The target is a transcriptional regulator of the MerR family from bacteria, a family whose members typically bind DNA through a helix-turn-helix domain. The binder is a nanobody, a single antibody domain that meets its target mainly through three loops, CDR1, CDR2 and CDR3.

Target sequence: MSKVITAKEIASRFNLSYQVINRYTNAGLLQVVSKKGNIRMYDQLITEKRLKQILELINEGYPFVLIRKKIIGI
Starting binder sequence: QVQLVESGGGLVQAGGSLRLSCAASGSTSNILTLGWYRQAPGKQRELVATITAYGRTKYADSVKGRFTISRDNAKNTVYLQMNSLKPEDTAVYYCRHVYVREYSAIDYWGQGTQVTVSS

Backbone model:
């Protein structure tokens, strides 16, 4: 069972800025599951797993086109 | 622009301890990996320890059980606690900060701090 958490909570757990979480969401790499007012909410386990995958590919030097293809298939 | 300032190096007797610190000027967020590397005379620079933003650590086999990497996210600082030091640990120690920039990584290196372990 997974919690629903905010972009700020995810950013804090990964030592990332809120802007990075928003950027990856807008690029389709992370998915919002609901909103509380204007605040985007995420599934914690799914999103943390996905973010770890993204960060590992970045650390390995993959360009964005390949990261996007590996994560979402297009 | 990020600048890294290393401290804590010096001369120590075998069996002793040192604690290295590396503080970054600038942003305290978007850290991907923090780490320590070392280079002994005549050798290639080698990984000593790394820690990711989500807490995963890695150590070189030669330092496991003796060295501990840690970080303080609020201070944008990485530490290396070095215990049970051996003459073989003598090297210049470099810190490395890797940051996420958009969809890629940007890294910064410190100037190095000398660690000398006498027998």
């Amino acid at each position: 069972m997974s919690k629903v958490i905010t972009a700020k909570e995810i950013a804090s757990r990964f030592n990332l800025s809120y802007q990075v979480i928003n950027r990856y969401t807008n690029a389709g790499l992370l998915q919002v599951v609901s909103k509380k007012g204007n605040i985007r909410m995420y599934d914690q386990l799914i999103t943390e797993k996905r973010l770890k995958q993204i960060l590992e590919l970045i650390n390995e030097g993959y360009p964005f086109v390949l990261i996007r293809k590996k994560i979402i298939g297009i | 622009q990020v600048q890294l300032v290393e401290s804590g190096g010096g001369l120590v007797q075998a069996g002793g301890s040192l604690r290295l610190s590396c503080a970054a000027s600038g942003s305290t967020s978007n850290i991907l990996t923090l780490g320590w590397y070392r280079q002994a005379p005549g050798k290639q620079r080698e990984l000593v320890a790394t820690i990711t933003a989500y807490g995963r650590t890695k150590y070189a086999d030669s330092v496991k059980g003796r060295f501990t990497i840690s970080r303080d996210n609020a201070k944008n600082t990485v530490y290396l606690q070095m215990n049970s030091l051996k003459p073989e640990d003598t090297a210049v120690y470099y810190c490395r900060h890797v940051y996420v920039r958009e969809y890629s990584a940007i890294d910064y290196w410190g100037q190095g701090t000398q660690v000398t372990v006498s027998s």

Residues are numbered sequentially along each chain. What does the site offer? Target helices supply greasy and aromatic surface (Phe14, Tyr24, Ala27, Leu55, Ile58, Phe64) beside charged Arg13, Arg23, Lys52 and Glu56. A loop with Asn15, Leu16 and Ser17 adds polar groups, and Leu29 sits in another loop. Nobody has measured binding here: the structures and the effects described are all computed by a predictive model.

## Leu32 and Ala53

What happens when two small-to-medium side chains become large aromatics? The edits are L32Y in CDR1 and A53W in CDR2. In the starting design, the binder's Leu32 rests against target Leu55 and Asn59, while Ala53 only grazes Arg13, Phe14 and Asn15.

The pair is predicted to be strongly deleterious, so the starting design remains the working design. The model finds no reliable placement for the new side chains, leaving no contacts to explain the loss. Added bulk may be hard to fit here, but the edits are not separated.

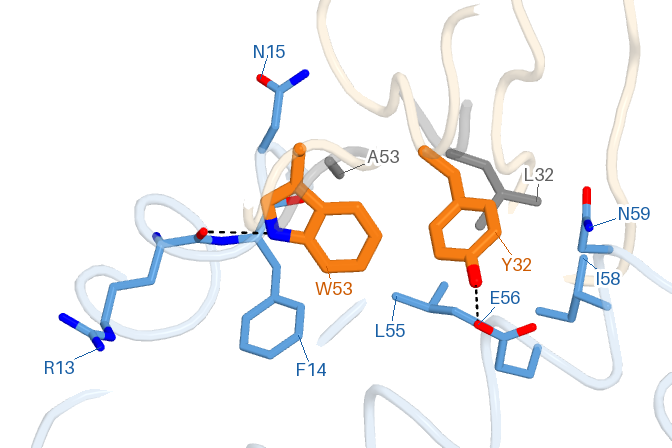
L32Y and A53W, with the old side chains gray, the new ones orange and target residues Arg13, Phe14, Asn15, Leu55, Glu56, Ile58 and Asn59 blue. Here and below, any dashes link polar atoms that lie close in one sampled model; the text follows the consensus of the predictions, so the two can differ.

## Leu34 and Tyr103

Does the tyrosine in CDR3 need its hydroxyl? This design combines Y103F with L34M in CDR1. Tyr103 lies against target Arg23, Tyr24 and Phe64; Leu34 has no steady target contact.

Together the edits are predicted to improve binding, and both enter the working design. Phe103 keeps the old neighbors and adds Ala27 and Leu29. A likely reason is that a ring without a polar hydroxyl suits this greasy surface. Met34 still has no steady target contact, and its share of the gain is unknown.

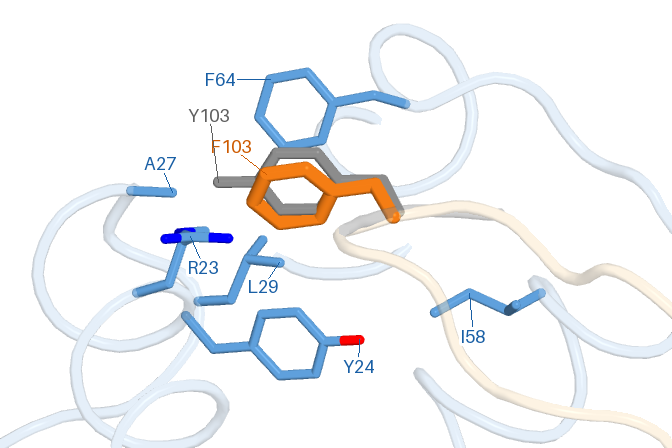
Y103F beside target residues Arg23, Tyr24, Ala27, Leu29, Ile58 and Phe64.

## Asn30 to phenylalanine

Could an aromatic ring serve where CDR1 now has an amide? The single edit is N30F. Asn30 hydrogen-bonds backbone to backbone with target Asn15, its side chain hydrogen-bonds to the backbone of Ser17, and it also touches Leu16.

The edit is expected to reduce affinity greatly; the working design is unchanged. Phe30 sits against Phe14 and Leu16, but both of Asn30's hydrogen bonds disappear. Probably the greasy contact does not repay that polar loss.

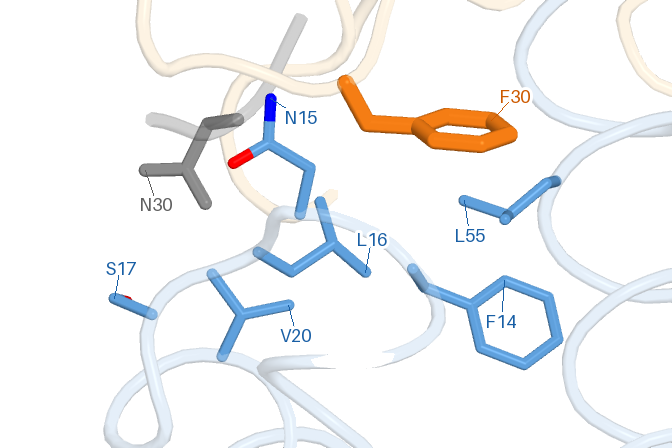
N30F near target residues Phe14, Asn15, Leu16, Ser17, Val20 and Leu55.

## Ile31 and Phe103

What if CDR1 loses bulk while CDR3 regains its hydroxyl? The edits are I31A and F103Y. Ile31 makes a backbone hydrogen bond to target Asn15, and Phe103 spans Arg23, Tyr24, Ala27, Leu29 and Phe64.

A strongly deleterious effect is predicted, and neither edit is kept. With no dependable placement for the altered residues, the contacts cannot say why, or which edit matters more.

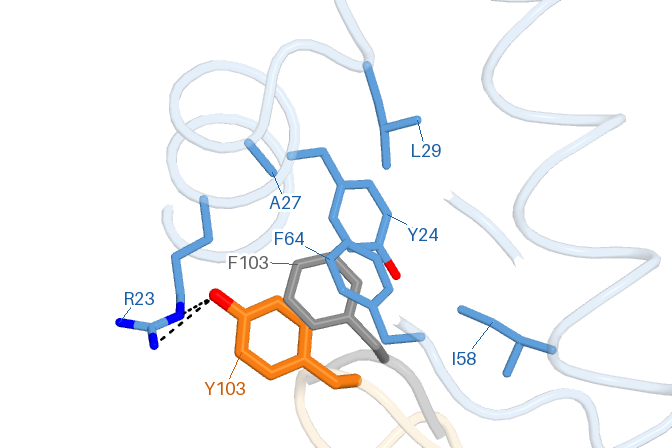
F103Y beside target residues Arg23, Tyr24, Ala27, Leu29, Ile58 and Phe64.

## Ala53 and Tyr54, aromatic and acid

Can the aromatic ring in CDR2 move over by one residue? Here A53F comes with Y54E. Ala53 touches target Phe14; Tyr54 covers Phe14, Lys52 and Leu55 and hydrogen-bonds to Glu56.

The exchange is predicted to impair binding, so the working design stands. Phe53 does reach Phe14, Lys52 and Leu55, and Glu54 forms a salt bridge with Lys52. But Glu54 also lies near target Glu56, and that like charge is a plausible cost.

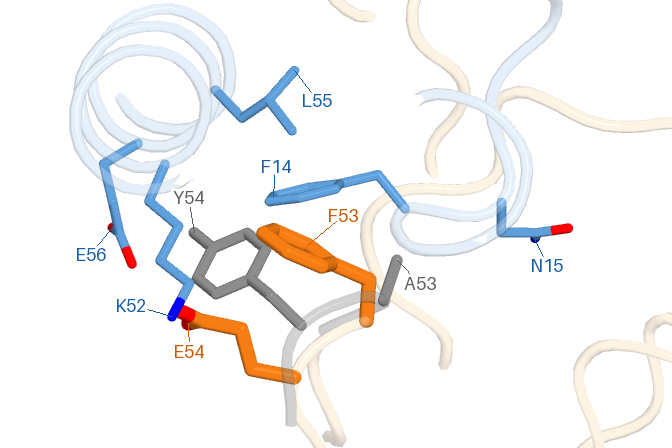
A53F and Y54E near target residues Phe14, Asn15, Lys52, Leu55 and Glu56.

## Ser29 and Ser104

What do two edge positions gain from extra carbon? The edits are S29L in CDR1 and S104T in CDR3. Ser29 lightly touches target Asn15, Leu16 and Ser17, and Ser104 lightly touches Ile58.

The design is predicted to be about neutral and is not adopted. Leu29 settles against Ser17, while Thr104 changes little. Nearby, Ala105 gains contact with Ile58 as Val100 loses Leu16, a trade that may explain the balance.

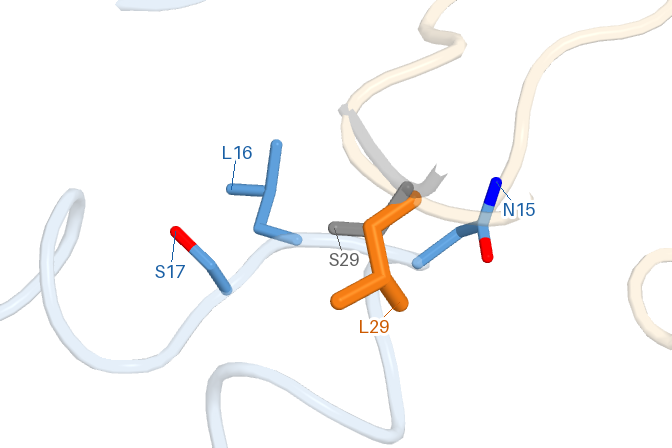
S29L near target residues Asn15, Leu16 and Ser17.

## Ile31 and Phe103 again

How much depends on the ring at 103? This design pairs F103P with the milder I31V. As before, Phe103 spans Arg23 to Phe64 on the target, and Ile31 offers a backbone hydrogen bond to Asn15.

Affinity is expected to be reduced severely, and the working design does not change. Val31 keeps its hydrogen bond. Pro103 has only a backbone-to-backbone hydrogen bond with Phe64, so the missing aromatic surface is the likelier cause, though the edits were made together.

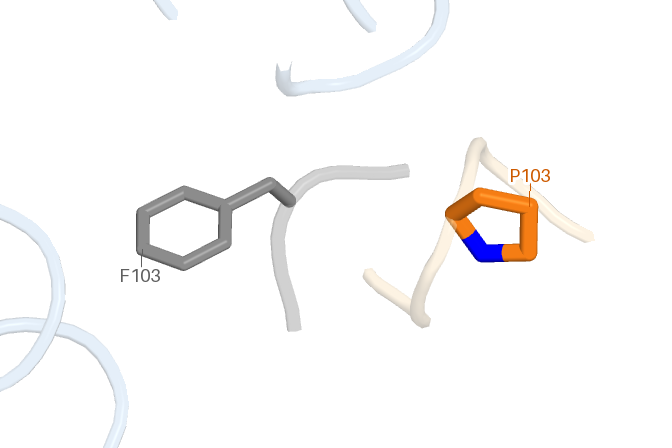
F103P, with the old binder laid onto the new pose and no target residue close enough to be drawn.

## Val100 and Ala105

Can small adjustments in CDR3 matter? V100I adds one carbon; A105G removes one. Val100 rests against target Leu16, and Ala105 just brushes Ile58.

The pair is predicted to be beneficial, and both edits are carried forward. Ile100 stays on Leu16, Gly105 still brushes Ile58, and the binder's Leu32 now reaches Ile58 too. A salt bridge between binder Glu102 and target Arg23 is lost. Slightly better greasy contact may outweigh it, but the gain cannot be assigned to either edit.

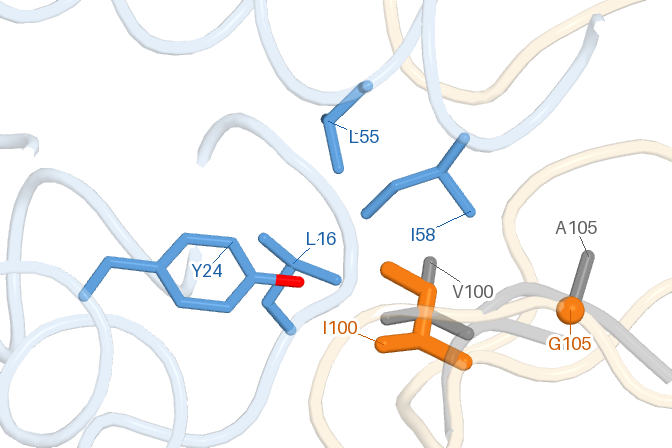
V100I and A105G near target residues Leu16, Tyr24, Leu55 and Ile58.

## Ser29 and Tyr54

Would basic side chains suit this edge? The edits are S29H and Y54K. Ser29 lightly touches target Asn15, Leu16 and Ser17; Tyr54 lies across Phe14, Lys52, Leu55 and Glu56.

Together they are predicted to be strongly deleterious, and the working design is retained. His29 meets Leu16, but Lys54 keeps only Phe14 among Tyr54's partners and sits near Arg13. Lost aromatic surface and like-charge repulsion are plausible causes.

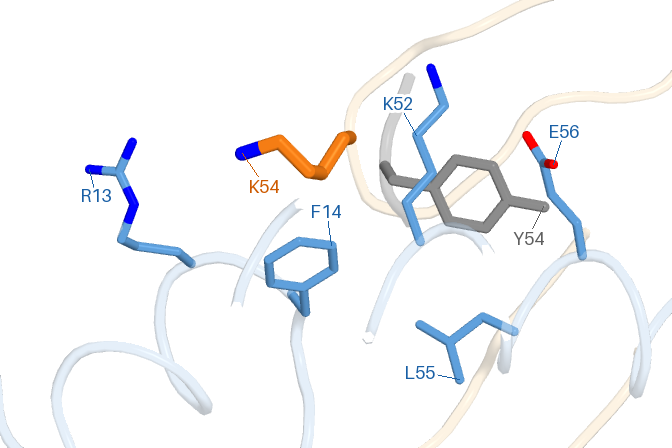
Y54K near target residues Arg13, Phe14, Lys52, Leu55 and Glu56.

## Asn30 to tyrosine

If position 30 gets a ring that also carries a hydroxyl, is that different? The lone edit is N30Y. Asn30 still shares a backbone-to-backbone hydrogen bond with target Asn15 and bonds through its side chain to Ser17's backbone.

Binding is predicted to be greatly impaired; Asn30 stays. Tyr30 hydrogen-bonds to Ser17 and lies against Ser17 and Val20, yet the earlier bonds are gone, as is Ile100's contact with Leu16. As with phenylalanine, the ring is probably too large to preserve the compact polar arrangement.

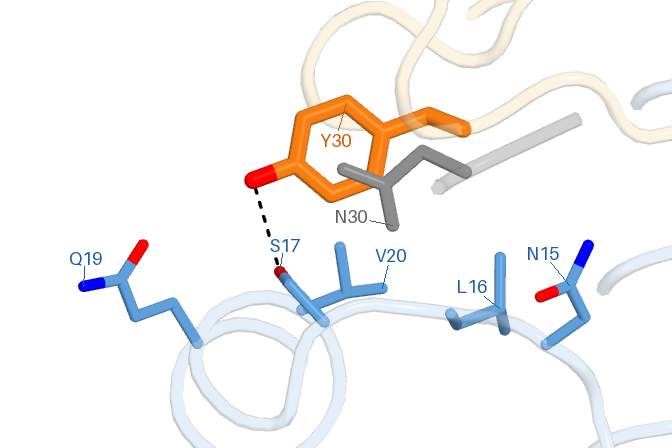
N30Y near target residues Asn15, Leu16, Ser17, Gln19 and Val20.

## Ser29 and Ala53

What if a hydroxyl leaves CDR1 and another appears in CDR2? The edits are S29I and A53S. Both old residues make only light contact, Ser29 with target Asn15, Leu16 and Ser17, and Ala53 with Arg13, Phe14 and Asn15.

A large loss of affinity is expected, and the working design remains in place. The altered residues have no trustworthy placement, so contacts offer no explanation and the pair cannot be untangled here.

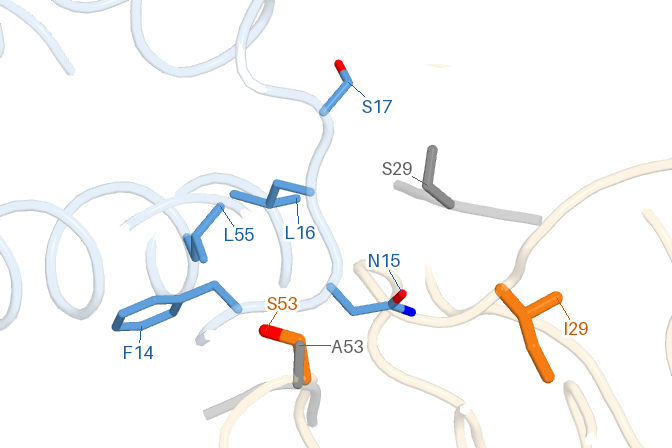
S29I and A53S, with the variant laid onto the earlier design's pose near target residues Phe14, Asn15, Leu16, Ser17 and Leu55.

## Tyr54 and Phe103

Can a short acid exploit the lysine beside CDR2? Y54D is tested with F103Y. Tyr54 covers target Phe14, Lys52, Leu55 and Glu56, and Phe103 covers Arg23, Tyr24, Ala27, Leu29 and Phe64.

The prediction is strongly deleterious, so neither edit is adopted. Asp54 gains a salt bridge with Lys52 but loses Leu55 and Glu56; Tyr103 loses only Leu29. One charge pair probably cannot replace the aromatic surface at 54, though the share due to each edit is unknown.

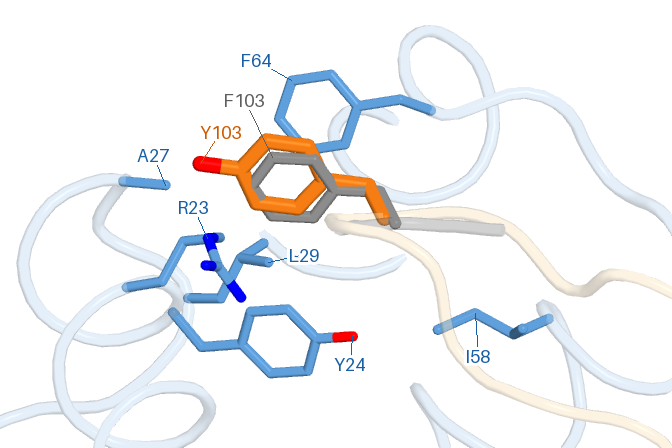
F103Y beside target residues Arg23, Tyr24, Ala27, Leu29, Ile58 and Phe64.

## Gly105

Does position 105 tolerate a branched side chain? The only edit is G105V. Gly105 barely meets target Ile58.

This edit is predicted to be deleterious, and glycine is kept. Val105 still barely meets Ile58, while Phe103 loses Arg23 and Ala27, and Leu32 loses Ile58. The salt bridge from Glu102 to Arg23 returns without rescuing the design. Bulk at 105 may disturb its neighbors.

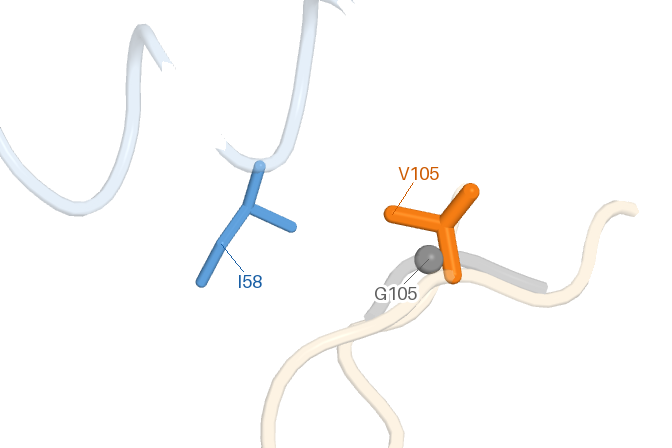
G105V near target residue Ile58.

## Ser29 and Thr33

How does CDR1 take a pair of opposite charges? The edits are S29R and T33E. Ser29 touches target Asn15, Leu16 and Ser17 lightly, and Thr33 hydrogen-bonds to Asn59.

Their combined effect is predicted to be roughly neutral, and the working design is left alone. Arg29 lies along Leu16 and Ser17, and Glu33 keeps the bond to Asn59. That preserved bond may be why little changes.

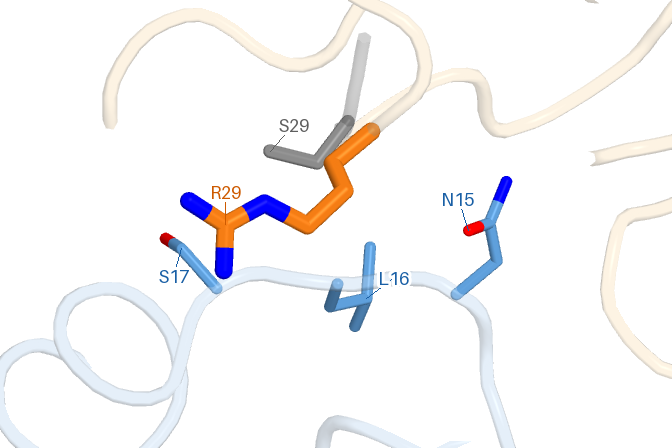
S29R near target residues Asn15, Leu16 and Ser17.

## Leu32 and Phe103

Can the ring move from CDR3 to CDR1? This design makes L32F and F103I. Leu32 touches target Leu55, Ile58 and Asn59; Phe103 covers Arg23, Tyr24, Ala27, Leu29 and Phe64.

Binding is predicted to be severely impaired, and both original residues stay. Neither new side chain has a reliable placement. Greasiness alone may not replace the ring at 103, but the paired edits leave that uncertain.

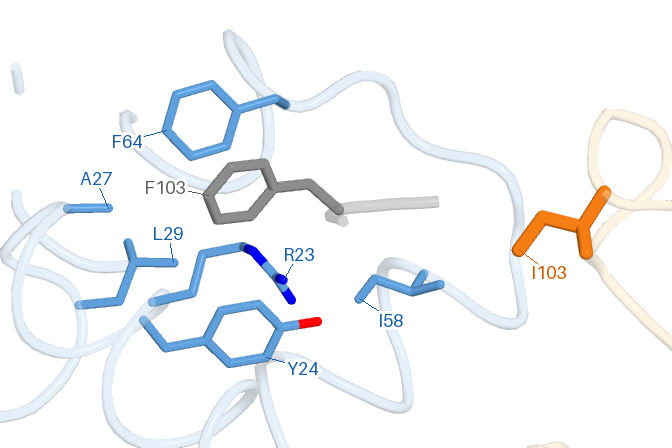
F103I, with the variant laid onto the earlier design's pose near target residues Arg23, Tyr24, Ala27, Leu29, Ile58 and Phe64.

## Thr33

Is an amide a good partner for the target's own amide? The single edit is T33N. Thr33 hydrogen-bonds to Asn59.

The answer is a predicted reduction in affinity, so threonine stays. Asn33 keeps that bond and adds contact with Asn59, and Asn30 gains a hydrogen bond to Ser17. Tyr54 loses Leu55, but the contacts do not clearly explain the result.

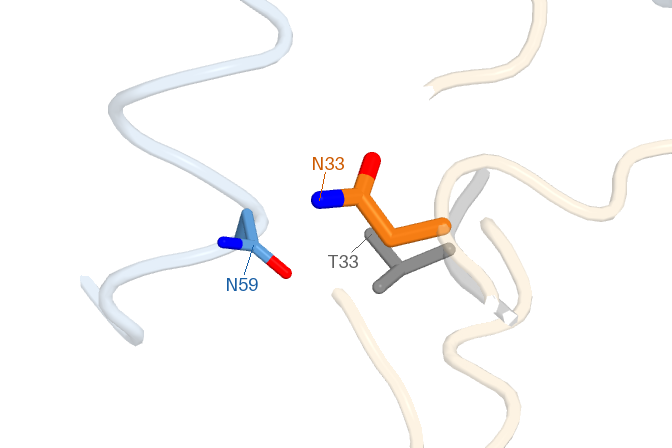
T33N near target residue Asn59.

## Ala53 to serine

What does A53S do on its own? Ala53 only skims target Arg13, Phe14 and Asn15.

Alone, the edit is predicted to enhance affinity, and it joins the working design. Ser53's side chain hydrogen-bonds to the backbone of Phe14, and its own backbone bonds to Asn15. Asn30 gains a bond to Ser17 while losing its backbone pairing with Asn15. A small hydroxyl probably supplies polar contact that alanine's side chain cannot. The earlier failure with S29I therefore points toward isoleucine at 29.

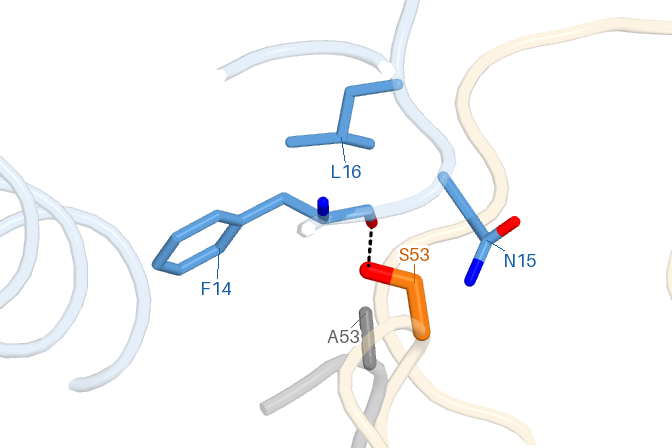
A53S near target residues Phe14, Asn15 and Leu16.

## What this target wants

The last working design is the overall best, and is predicted to bind far better than the start. It carries L34M, A53S, V100I, Y103F and A105G.

Final binder sequence: QVQLVESGGGLVQAGGSLRLSCAASGSTSNILTMGWYRQAPGKQRELVATITSYGRTKYADSVKGRFTISRDNAKNTVYLQMNSLKPEDTAVYYCRHVYIREFSGIDYWGQGTQVTVSS

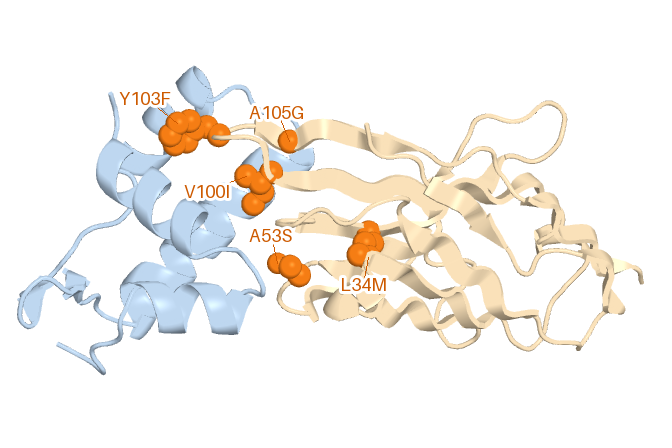
The whole final complex, with the target pale blue, the binder pale orange and the side chains that differ from the start shown as orange spheres.

What do the predictions favor? At the center, a flat, greasy ring at 103: phenylalanine meets Arg23, Tyr24, Ala27, Leu29 and Phe64. Tyrosine, proline and isoleucine all accompany losses there, always with a second edit. Tyr54 deserves similar respect, since it covers Phe14, Lys52 and Leu55; acids and lysine fare poorly, again only in pairs.

Around the Asn15 to Ser17 loop, the predictions favor small polar side chains: asparagine at 30, where either large ring alone is costly, and serine at 53. Ile100 adds greasy contact with Leu16. Position 29 is more permissive, accepting leucine or arginine without clear gain, but isoleucine looks risky.

Leu32 fits against Leu55, Ile58 and Asn59, and both aromatic replacements coincide with large losses. Thr33 serves Asn59 better than asparagine does. Glycine at 105 is favored over valine. Beyond these, Arg56 of the binder forms a salt bridge with target Glu56, and Glu102's backbone bonds to Tyr24; neither was edited, so their importance remains open. The broad advice is to keep the aromatic surface, place small polar groups by the loop, and avoid trading either for bulk or an isolated charge.